User: The target is a viral DUF7352 domain-containing protein: MKTIHRFPLRFIGDTELDLPKSAQVLSLTLHPNGQSMLYCVVDEGDTNKRKVTVRGIMTGEGFELEELGRVPFFLGTLNSLDGFVSHFFITEDTKFHIKRIDHV

The starting minibinder is: GLKVEKVILEVSLKNGELLKAKYNKEAKPLVQSILQLIRYVIRRSKRNGEDLEDLFKRGFRTIEYQNPEINIDFKLEGDKVIVFVTNKEKQ

This is the structural model for those sequences.
Amino acid sequence: MKTIHRFPLRFIGDTELDLPKSAQVLSLTLHPNGQSMLYCVVDEGDTNKRKVTVRGIMTGEGFELEELGRVPFFLGTLNSLDGFVSHFFITEDTKFHIKRIDHV
Amino acid sequence: GLKVEKVILEVSLKNGELLKAKYNKEAKPLVQSILQLIRYVIRRSKRNGEDLEDLFKRGFRTIEYQNPEINIDFKLEGDKVIVFVTNKEKQ
């Protein structure tokens, strides 16, 4: 059985998440209270976890492409309530690559 | 949640260099986010002519949204910004 979990993100810089291994990326959105949220579809009762790092990079901020891993996974772009824009990536090796929901 | 034990940062407004810092190890990811924001705000203010104090207020509020257990205060003193982070359960 599937369910949807949400995971708060730092708007800028790195968030380390313990995601269920079954997790598949559904969406990225800003909650009305200003929190950045990653939504994933997961298997209900999945206790197997892996660490995933999500990096928020603001428009105009410098970065090295290698910091995003061998195969960068772009999650989306969020506008804060206060006029800042951040672009979010999963920064991991392809060996541990998380998937999007293919048929959402 | 996030444990903050009286974080104090002094950052140069001329170049974004960290001049002085006091923070507990658990706050390091938060401090890194704050430093990235400060440097971004300095650059954005110079590029666009936006008011520096206003950008800091809005930027630190953006970080507070992601960390509802903390409070971030700051003051501009000469050519530096001094940032104070406390846990809402402290003072």

Where do they meet?

Model: Binder helix 1 lies against target I12, M58, E61 and F84, while helix 2 covers target L9, F11, G34 to S36, L81 and D82. Nothing here is measured: all structures and effects on binding are computed predictions.

User: True or false: the variant with V41L, R44H, T62W and P68N binds less tightly than the start.

Model: True, far less tightly by prediction. Originally, binder V41 rests on target F84, R44 hydrogen-bonds to the target G83 backbone, T62 meets target F11, and loop residue P68 grazes target Q35. The variant has no reliable placement. Bulky tryptophan may crowd the interface, but no mutation can be singled out.

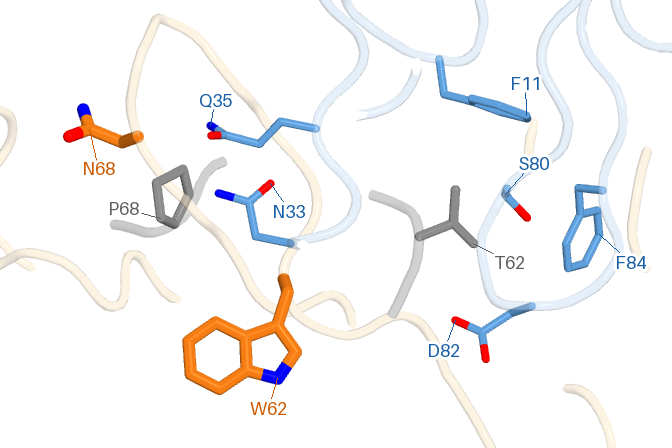
T62W and P68N, overlaid on the earlier pose near target F11, Q35 and D82, with old side chains gray, new ones orange and target residues blue. Each close-up shows one of several predicted models, with close polar atoms joined by dashes; the text counts only contacts that most of the models share.

User: How does L37F affect recognition of the target?

Model: Predicted recognition suffers. Binder L37 in helix 1 touches target F84, and phenylalanine also reaches target I12 and M58. Although binder Q66 gains target F11, V41 loses target F84 and Y65 loses its hydrogen bond to target D82. The larger ring may unsettle the surrounding fit.

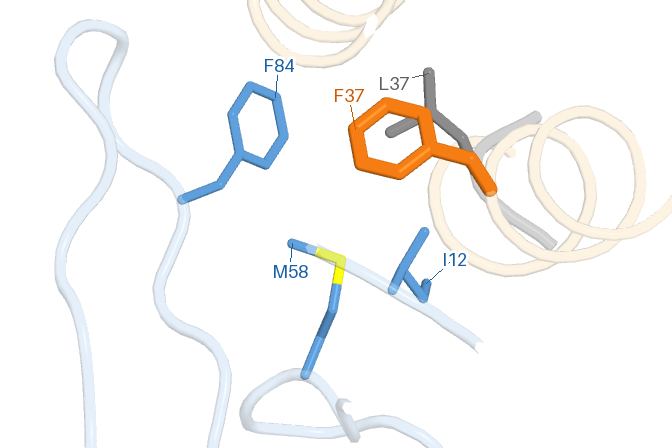
L37F beside target I12, M58 and F84.

User: For P29D, which way does binding move?

Model: Neither way, in the prediction. Proline and aspartate both only brush target R10 from helix 1, so the added negative charge yields no salt bridge.

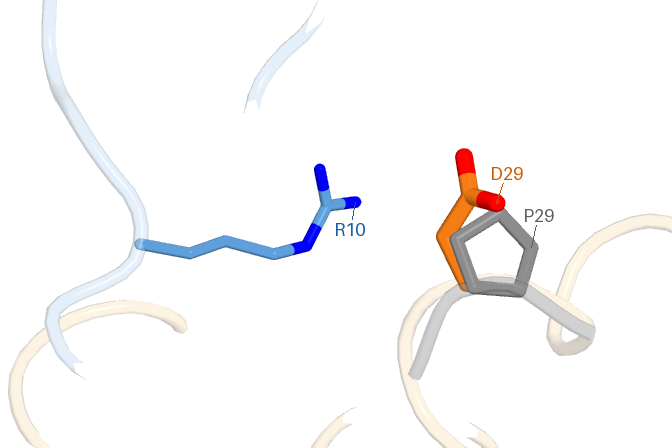
P29D beside target R10.

User: Would Y40F make a stronger or weaker binder?

Model: Neither; predicted binding is comparable. In helix 1, phenylalanine keeps tyrosine's packing against target M58 and F84 and adds target G60 and E61. The hydroxyl appears dispensable.

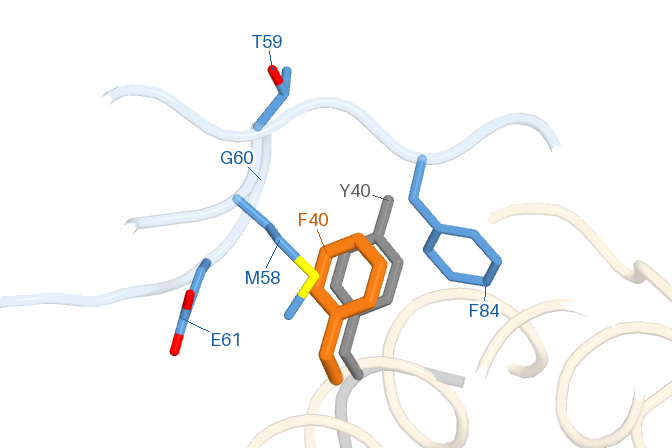
Y40F among target M58, G60, E61 and F84.

User: True or false: T62E binds less tightly than the running best.

Model: True, and the predicted loss is large. Binder T62 in helix 2 sits against target F11, whereas the glutamate variant finds no convincing bound arrangement. A longer, negative side chain probably suits neither that aromatic ring nor nearby target D82.

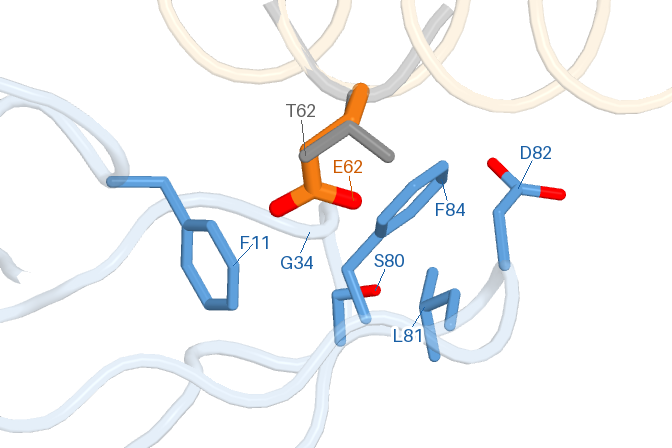
T62E near target F11, S80 and D82.

User: Help me understand what P29Q does to recognition.

Model: Modelled recognition looks essentially the same. Glutamine skims target R10, as proline does, and extends toward target D14 and E16 without engaging them firmly.

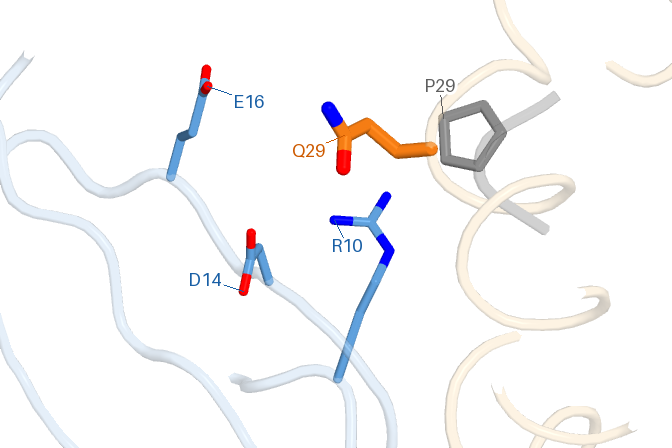
P29Q near target R10, D14 and E16.

User: What is the direction of any change with Y40W?

Model: There is no clear shift in computed binding. Tryptophan retains target M58 and F84, reaches target E61 and hydrogen-bonds to the target T59 backbone, while binder L37 gains target M58. However, binder V41 leaves target F84 and R44 loses its bond to target G83, so gains and losses may cancel. The start remains the running best.

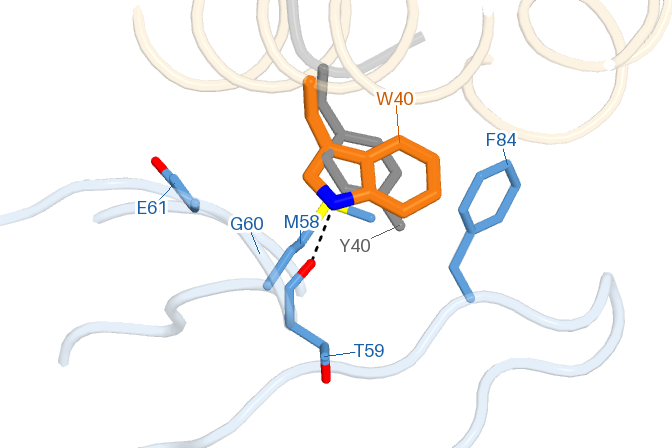
Y40W among target M58, T59, E61 and F84.

User: With P29V, L30I, R61H and Q66N together, is the binder stronger or weaker?

Model: Stronger, by prediction, and this becomes the running best. In helix 2, N66 keeps glutamine's packing and its hydrogen bond to the target S36 backbone, and adds one to the target L9 backbone. The shorter amide may fit better between those segments. Binder H61 replaces arginine's salt bridge to target D82 with a hydrogen bond.

In helix 1, V29 settles against target R10, which proline only grazes, while I30 gives up leucine's faint touch there. Elsewhere, binder S33 gains packing with target I12, Q36 moves its hydrogen bond from target E61 to the target M58 backbone, and Y65 loses its bond to target D82. The credit belongs to the mutations as a set.

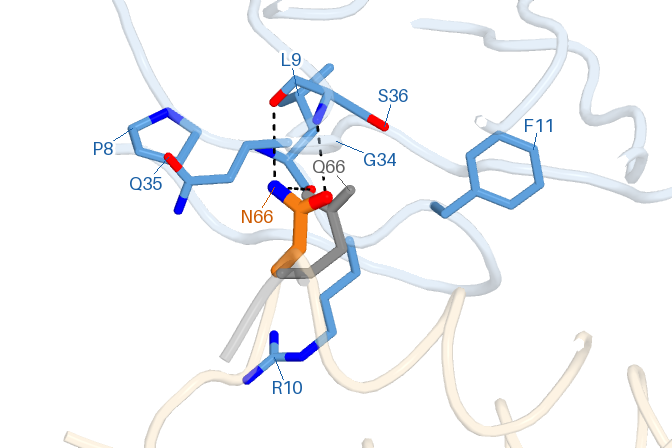
Q66N among target L9, R10, Q35 and S36.

User: True or false: adding Y40H makes that running best bind less tightly.

Model: False; it is predicted to bind more tightly, and Y40H is carried forward too. Histidine preserves the ring packing against target M58 and F84 and hydrogen-bonds to the target T59 backbone. Binder R43 loses its own bond to that backbone, and Q36 its packing with target M58. Tryptophan also bonds to target T59, without benefit in the starting design, so the advantage may lie in making that bond from a compact ring.

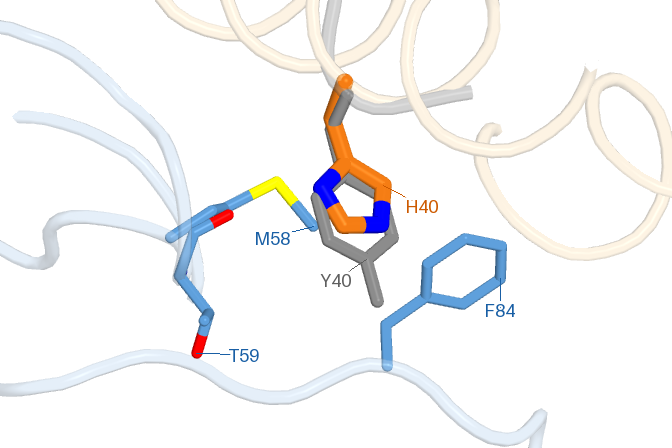
Y40H beside target M58, T59 and F84.

User: What effect does L55M have on recognition?

Model: Predicted recognition is about the same, and leucine stays. Binder L55 in helix 2 leans on target F84, while methionine scarcely reaches it, suggesting that this contact tolerates some loosening.

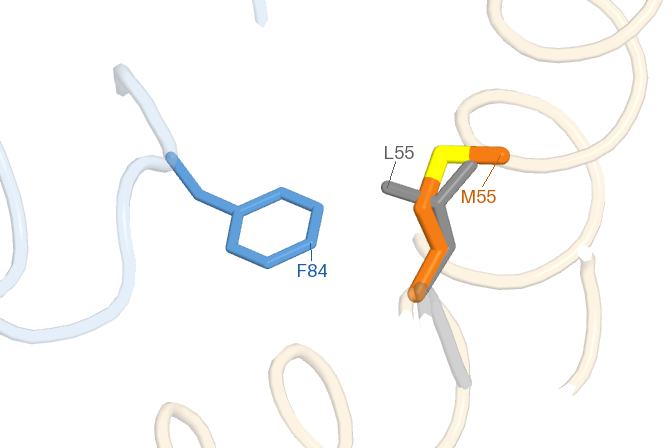
L55M beside target F84.

User: For L2V, Q36A, R44K and Y65R combined, which way does binding go?

Model: Downward: predicted binding deteriorates. Binder Q36 lies against target I12 and E61 and bonds to the target M58 backbone, whereas alanine keeps only faint contact. Binder K44 lacks arginine's hydrogen bond to target G83. Binder R65 retains target G34 and L81, trading tyrosine's contact with target N33 for a salt bridge to target D82. Loop position 2 grazes target R10 either way.

Among other shifts, binder T62 gains hydrogen bonding to target D82, while R39 loses its salt bridge to target E61 and N66 its bond to target L9. The lost backbone bonds may outweigh the gains, though individual effects are unresolved.

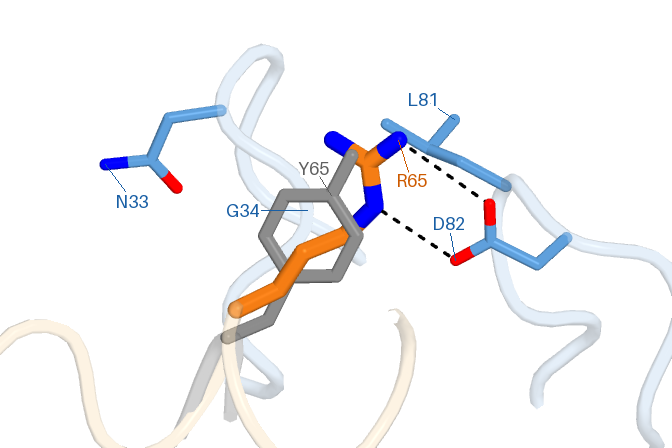
Y65R near target N33, G34, L81 and D82.

User: Would you call Q36Y a stronger or weaker binder?

Model: Weaker, as modelled. Tyrosine still contacts target I12 and E61 and reaches target I101, but glutamine's bond to the target M58 backbone disappears. So do the links from binder R39, H40 and N67 to target E61, T59 and R10, respectively, though binder V41 regains target F84. Extra packing seems a poor substitute for a well-placed amide.

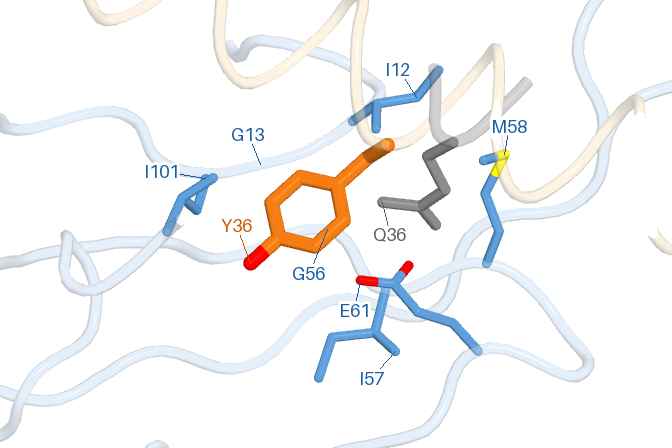
Q36Y among target I12, M58, E61 and I101.

User: True or false: L2A, Q36N, L37D and R44N together loosen binding.

Model: True; predicted binding is far weaker. In the running best, binder Q36 and R44 bond to the target backbone, L37 nestles among target I12, M58 and F84, and L2 hardly meets target R10. The variant cannot be placed with confidence. Burying aspartate in a hydrophobic patch is plausibly costly, and the shorter asparagines may fall short of their partners, but neither cause is isolated.

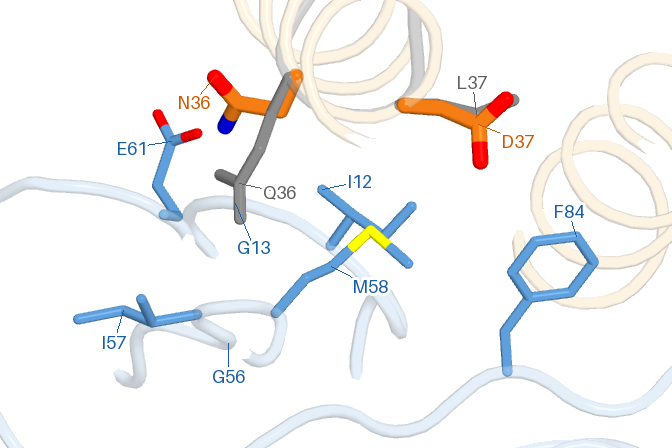
Q36N and L37D, overlaid on the earlier pose near target I12, M58, E61 and F84.

User: I wonder how S33G, R58E, T62E and N67D affect recognition.

Model: Predicted recognition suffers greatly. Binder G33 loses serine's hydrogen bond to the target I12 backbone. E58 still touches target D82 and F84 but lacks arginine's bond to the D82 backbone. E62 stays against target F11 and S80, yet loses threonine's bond to S80 and brings negative charge close to target D82, which binder H61 releases.

Binder D67 turns a hydrogen bond with target R10 into a salt bridge, and R43 and N66 gain bonds to the target backbone, without compensating. Charge repulsion is a likely contributor, consistent with T62E alone.

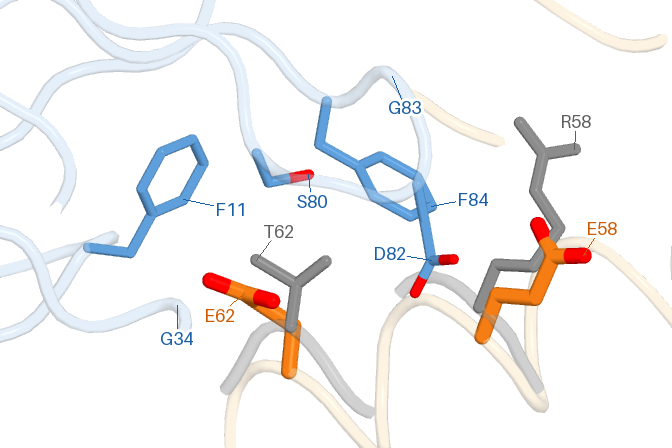
T62E and R58E near target F11, S80, D82 and F84.

User: Indicate the direction of any change for S33A, L37F, L55S and I63Y.

Model: Steeply downward in predicted binding, with no dependable complex. Alanine removes the hydroxyl of binder S33, which bonds to target I12, and serine replaces L55's hydrophobic contact with target F84. Binder L37 and I63 both adjoin target I12, so aromatic rings there may overcrowd it. L37F is unfavorable alone, but its share here is unknown.

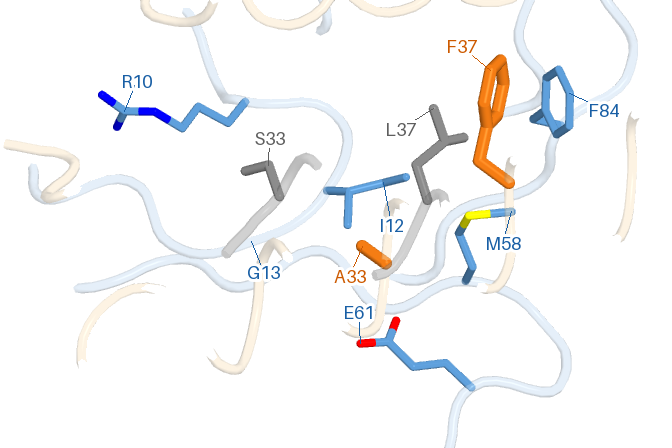
L37F and S33A near target I12, M58 and F84.

User: If V29S, Q36R, G59M and Y65N are made, is the binder stronger or weaker?

Model: Much weaker, according to the prediction. Beforehand, binder V29 meets target R10, Q36 bonds to target M58, G59 lies just within reach of target F84, and Y65 covers target N33, G34 and L81. No trustworthy pose emerges afterward, so there are no new contacts to explain the loss. Reduced packing at 29 and 65 and added bulk at 36 and 59 are possible causes.

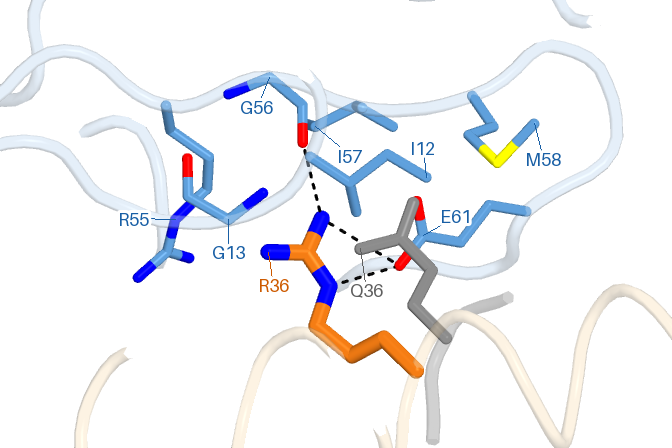
Q36R near target I12, M58 and E61.

User: Which design is best overall?

Model: The one carrying P29V, L30I, Y40H, R61H and Q66N, which has a confidently modelled interface and is predicted to bind far better than the start: GLKVEKVILEVSLKNGELLKAKYNKEAKVIVQSILQLIRHVIRRSKRNGEDLEDLFKRGFHTIEYNNPEINIDFKLEGDKVIVFVTNKEKQ

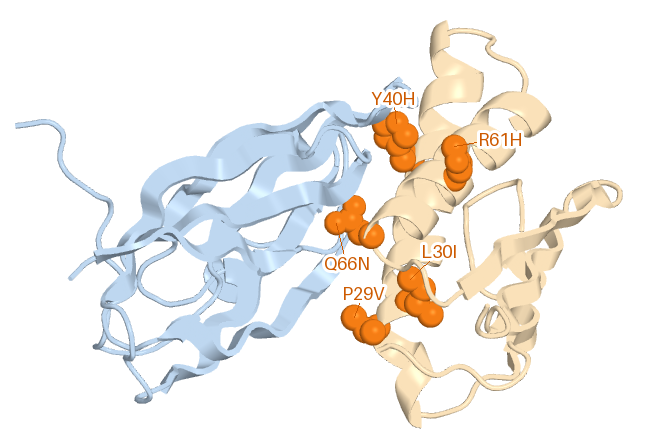
The final complex, with the target pale blue, the binder pale orange and side chains that differ from the start as orange spheres.

User: What does this target want from a binder?

Model: The predictions favor moderately sized hydrophobic side chains, binder L37, L55 and I63, over the patch formed by target I12, M58 and F84. Around them, they favor polar groups that reach the target's backbone: serine at binder position 33, glutamine at 36, a compact histidine ring at 40, arginines at 44 and 58, and asparagine at 66. Single mutations support L37, Q36 and H40, while the others rest mainly on contacts and combined changes.

Near target F11 and D82, the predictions favor a small, neutral residue like binder T62, flanked by H61 and Y65. Binder position 29 is tolerant, and 55 accepts methionine. They disfavor acidic residues facing target D82, aromatic bulk at binder positions 36 and 37, and probably any charge buried in the hydrophobic patch.